# Editing an antibody Fv against a Lachnospiraceae DUF551 domain-containing protein

Target sequence: MDVKKTKVESLDIIVTMMEDKPYYRIKYKEIGSDHFCIGYSSYRLDYVLEWKKQYFELVESEAGAGWGWIPCSERLPENAMNVIAQFSDGTVTELRYAGNGIFEGIYEYSTRVIIAWMPLPEPYEGE

Starting Fv, numbered sequentially along each chain: VH: QVQLVQSGAEMKKPGASVKVSCKASGYTFTYREIHWVRQAPGQGLEWMGWIDLDDGDTNYAQKFQDWVTMTRDTSINTAYMELRLRSDDTAVYYCARDLGPTPGDQNVDWGQGTLVTVSS VL: DIQMTQSPSFLSASVGDRVTITCRASQGIYNLLAWYQQKPGKAPKLLIYAAKRLQRGVPSRFGGSGSGTEFTLTISSLQPEDFATYYCQQGFLMAGTFGPGTKVEIK

All structures and binding effects here are computed, and none has been tested experimentally.

## 1. Light-chain M94P

Is it correct to say that M94P is predicted to outperform the reference, meaning the best design so far (here the start)?

Prediction: Correct; it outperforms the reference. The starting design has no reliable modeled pose, whereas P94, in CDR-L3, settles against target M18, Y23 and Y43. Proline's compact ring may suit this hydrophobic patch while stiffening the loop. M94P is carried forward.

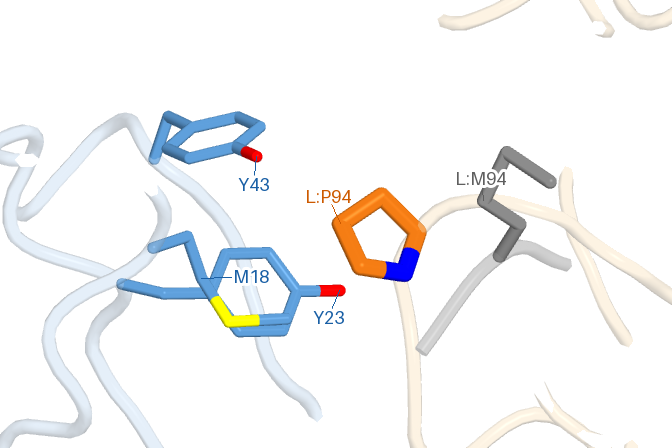
Light-chain M94P near target M18, Y23 and Y43, with the old binder laid onto the new pose (old side chain gray, new orange, target residues blue). These views use one predicted model apiece and draw its polar contacts as dashes; the text counts only contacts that most of the models share.

## 2. Light-chain Y30H

How does Y30H affect this binder compared with the reference?

Prediction: It probably underperforms. Y30, in CDR-L1, rests against target I38, but with histidine the complex cannot be placed confidently. The smaller, more polar ring may cover isoleucine less well.

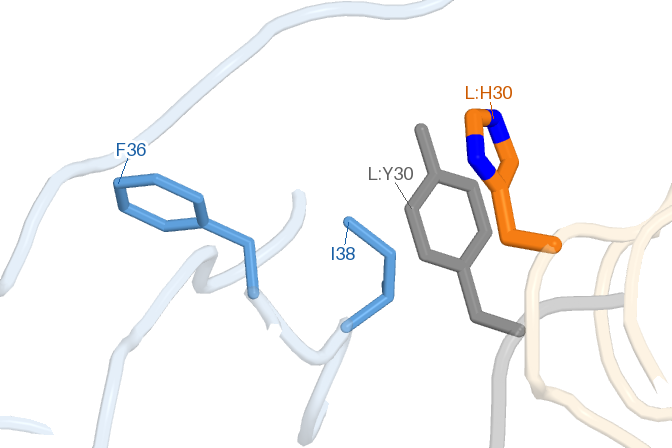
Light-chain Y30H beside target F36 and I38.

## 3. Light-chain Y30P

Is the Y30P variant going to bind the target worse?

Prediction: Yes, much worse. The ring that lies on target I38 is gone, and no dependable pose emerges. Proline lacks tyrosine's reach and may also distort CDR-L1.

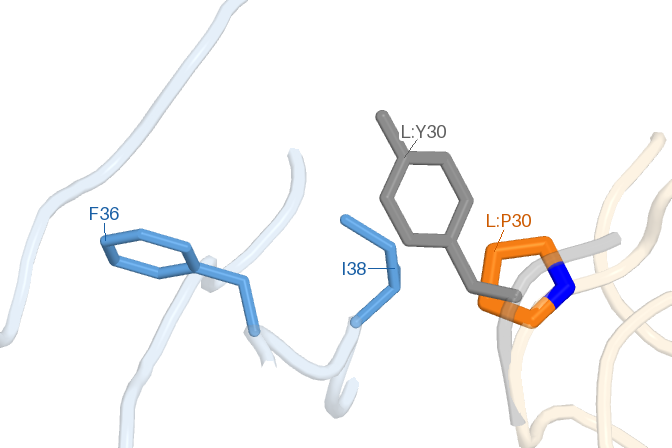
Light-chain Y30P with target F36 and I38.

## 4. Light-chain L32Q

How would L32Q change the interaction with the target?

Prediction: It would strengthen it. L32, in CDR-L1, only packs against target I38. Glutamine keeps that contact and adds a hydrogen bond to the I38 backbone. Its amide probably satisfies an exposed backbone group on this strand, which leucine cannot do. L32Q joins M94P in the reference.

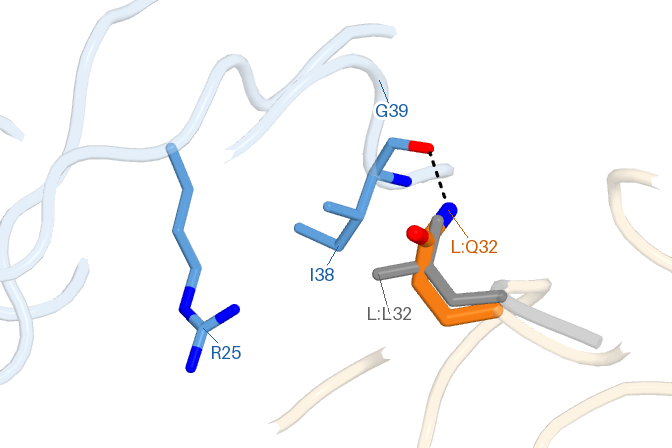
Light-chain L32Q near target R25, I38 and G39.

## 5. Light-chain P94R

Is it correct to say that P94R is expected to outperform the reference?

Prediction: Incorrect; it underperforms by a wide margin. Proline nestles against target M18, Y23 and Y43, while arginine leaves the pose uncertain. A long, charged, flexible side chain seems poorly suited to this patch.

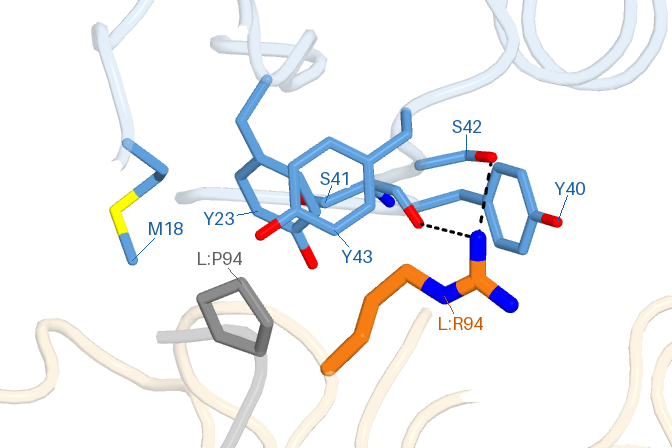
Light-chain P94R amid target M18, Y23, Y40, S41, S42 and Y43.

## 6. Light-chain N31R

How does N31R compare with the reference?

Prediction: It probably falls far short. N31, in CDR-L1, touches target C37 and hydrogen-bonds to the backbone of I38. With arginine, no convincing pose is found. Although it can donate hydrogen bonds, it is likely too long to replace a short amide here.

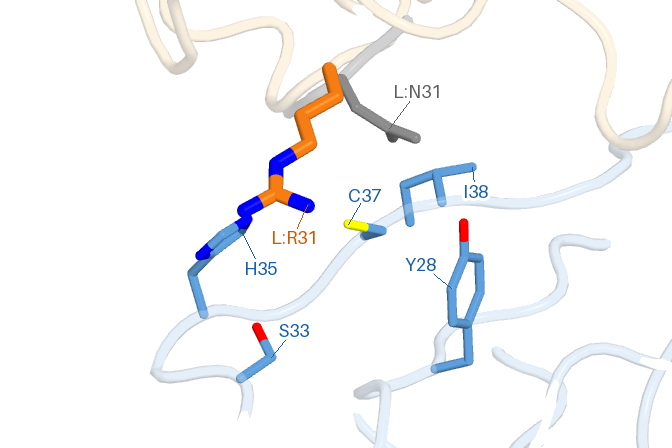
Light-chain N31R, laid onto the earlier design's pose, with target Y28, S33, H35, C37 and I38.

## 7. Light-chain P94V

Is the P94V variant going to bind the target worse?

Prediction: Yes, far worse. Valine still meets target Y23 and Y43 but loses proline's contact with M18. Being small and nonpolar is apparently not enough; proline's shape and its restraint on the backbone may both matter.

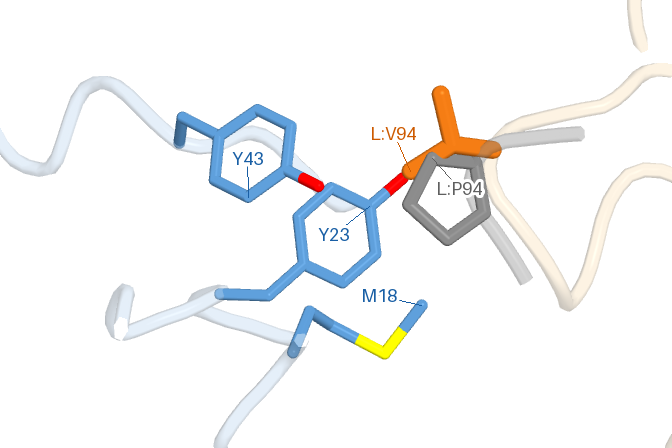
Light-chain P94V against target M18, Y23 and Y43.

## 8. Light-chain F92G

How would F92G change the interaction with the target?

Prediction: It would weaken it greatly. F92, in CDR-L3, lies against target R25 and I38, and its backbone hydrogen-bonds to R25. The glycine variant has no trustworthy pose. Removing the ring takes away packing surface and may loosen the backbone that makes the bond.

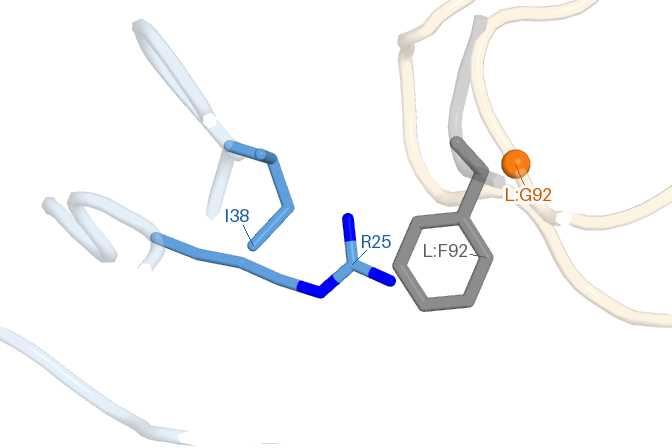
Light-chain F92G, laid onto the earlier design's pose, with target R25 and I38.

## 9. Light-chain N31A

Is it correct to say that N31A is predicted to outperform the reference?

Prediction: Incorrect; it does much worse. Alanine cannot make asparagine's side-chain hydrogen bond to the target I38 backbone, and the pose becomes unreliable. Since a small replacement fares as poorly as a large one, the missing amide is a likelier cause than crowding alone.

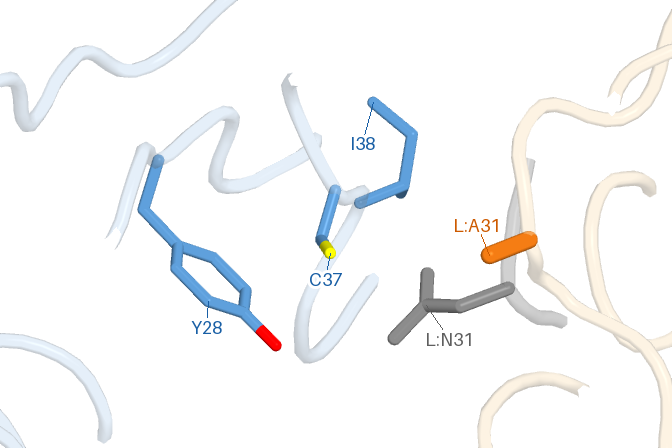
Light-chain N31A near target Y28, C37 and I38.

## 10. Light-chain F92R

How does F92R affect this binder compared with the reference?

Prediction: It probably underperforms heavily. Phenylalanine's contacts with target R25 and I38 give way to an unresolved pose. Arginine offers bulk but no aromatic ring, and its positive charge may repel R25. Together with glycine, it suggests that the ring matters.

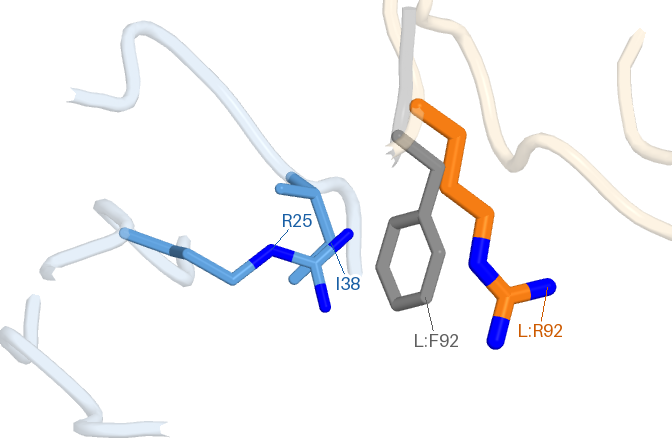
Light-chain F92R beside target R25 and I38.

## 11. Heavy-chain D52V

Is the D52V variant going to bind the target worse?

Prediction: Yes, worse. D52, in CDR-H2, forms a salt bridge with target R44 and both hydrogen-bonds to and packs against target Y47. Valine retains only the packing, so the lost polar interactions probably explain the decline.

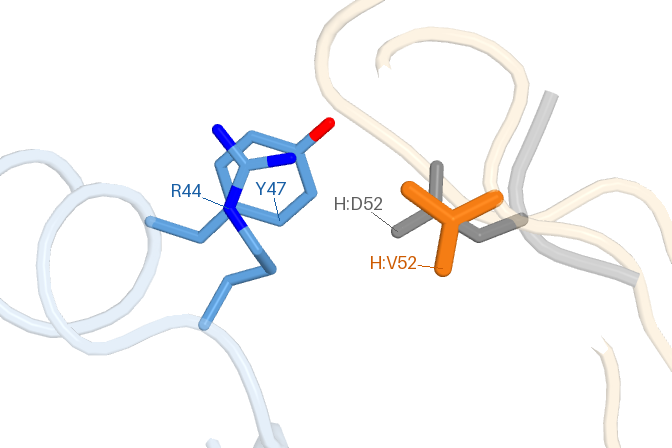
Heavy-chain D52V with target R44 and Y47.

## 12. Light-chain Y30N

How would Y30N change the interaction with the target?

Prediction: It would weaken it sharply. In the current reference, Y30 spans target F36 and I38; with asparagine, the binder has no well-defined placement. Histidine, proline and asparagine all fall short, suggesting that this nonpolar surface needs a large aromatic ring.

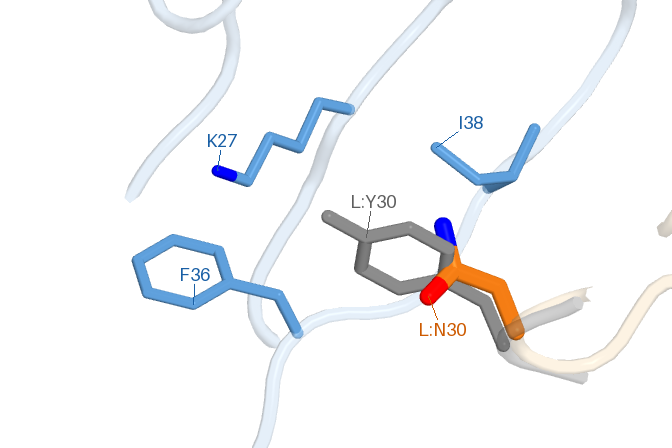
Light-chain Y30N, laid onto the earlier design's pose, with target K27, F36 and I38.

## 13. Light-chain R53E

Is it correct to say that R53E is expected to outperform the reference?

Prediction: Incorrect; it underperforms. R53, in CDR-L2, forms a salt bridge with target E30, whereas glutamate makes no lasting contact with the target. Reversing the charge probably turns an attraction into a repulsion.

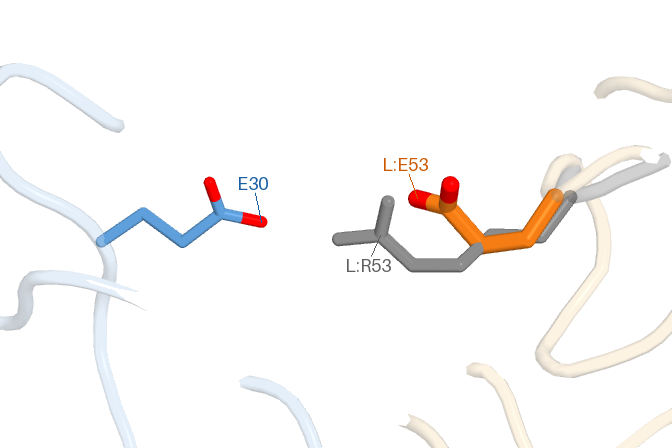
Light-chain R53E near target E30.

## 14. Heavy-chain D55N

How does D55N compare with the reference?

Prediction: It probably matches it. D55, in CDR-H2, forms a salt bridge with target R44, which asparagine only grazes. The bridge between heavy-chain D57 and target K21 also disappears. The contacts do not explain why these losses cost so little, though heavy-chain D52 may suffice to hold R44. The reference keeps D55.

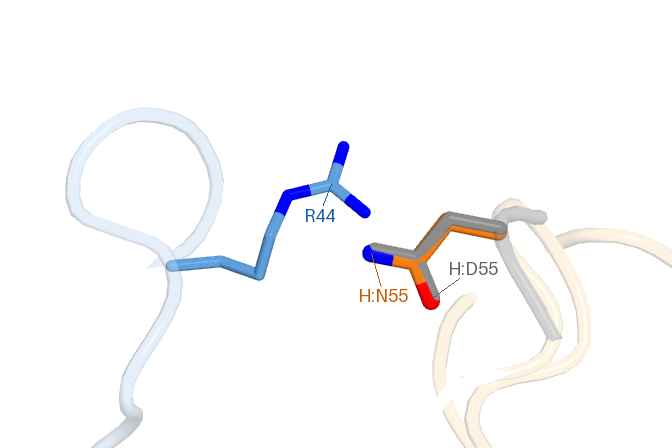
Heavy-chain D55N beside target R44, with the old binder laid onto the new pose.

## 15. Light-chain N31S

Is the N31S variant going to bind the target worse?

Prediction: Yes, much worse. Asparagine engages target C37 and the I38 backbone, but serine holds no steady contact, and neighboring light-chain Q32 loses its own hydrogen bond to that backbone. A hydroxyl apparently cannot replace the amide, which may also help position Q32.

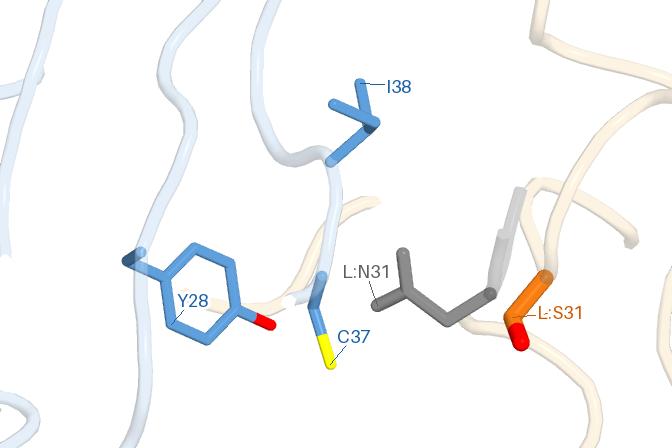
Light-chain N31S with target Y28, C37 and I38.

## 16. Heavy-chain T102N

How would T102N change the interaction with the target?

Prediction: It would strengthen it. T102, in CDR-H3, sits against target G39, while asparagine instead meets target Y40 and W51. Heavy-chain D105 also gains contact with target Y55. The flat amide may fit these aromatic residues better than branched threonine and let the loop settle closer to the helical surface. T102N is carried forward.

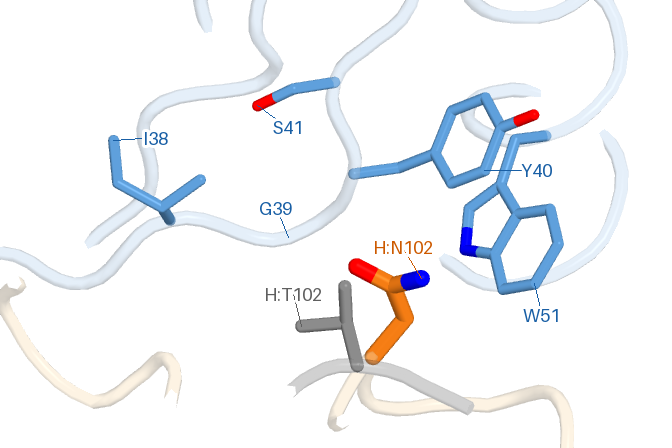
Heavy-chain T102N among target I38, G39, Y40, S41 and W51.

## What does this target want from a binder?

The best design combines light-chain M94P and L32Q with heavy-chain T102N. It is predicted to bind far better than the start, with moderate confidence in its modeled interface.

Final sequence: VH: QVQLVQSGAEMKKPGASVKVSCKASGYTFTYREIHWVRQAPGQGLEWMGWIDLDDGDTNYAQKFQDWVTMTRDTSINTAYMELRLRSDDTAVYYCARDLGPNPGDQNVDWGQGTLVTVSS VL: DIQMTQSPSFLSASVGDRVTITCRASQGIYNQLAWYQQKPGKAPKLLIYAAKRLQRGVPSRFGGSGSGTEFTLTISSLQPEDFATYYCQQGFLPAGTFGPGTKVEIK

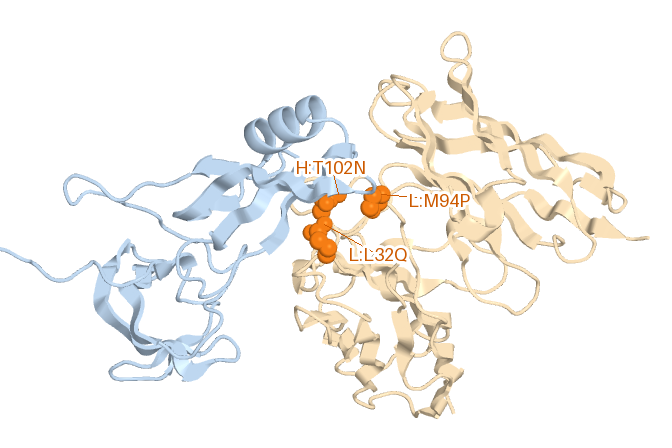
The final complex, with the target pale blue, the binder pale orange and side chains that differ from the start as orange spheres.

In the light chain, the predictions favor surrounding target I38 with two kinds of side chain: aromatic Y30 and F92 for packing, and the amides of N31 and Q32 for hydrogen bonds to its backbone. They also favor proline at 94 against target M18, Y23 and Y43, and a positive charge at 53 opposite target E30.

In the heavy chain, they favor aspartate at 52 for target R44 and Y47, and asparagine at 102 against target Y40 and W51. The charge at 55 appears dispensable. Heavy-chain R32, W50, D54 and P103 also contact the target, but no variant probes their importance.

The predictions argue against shrinking light-chain Y30, removing the ring of F92, replacing N31 or P94, reversing the charge of R53, or making heavy-chain D52 nonpolar.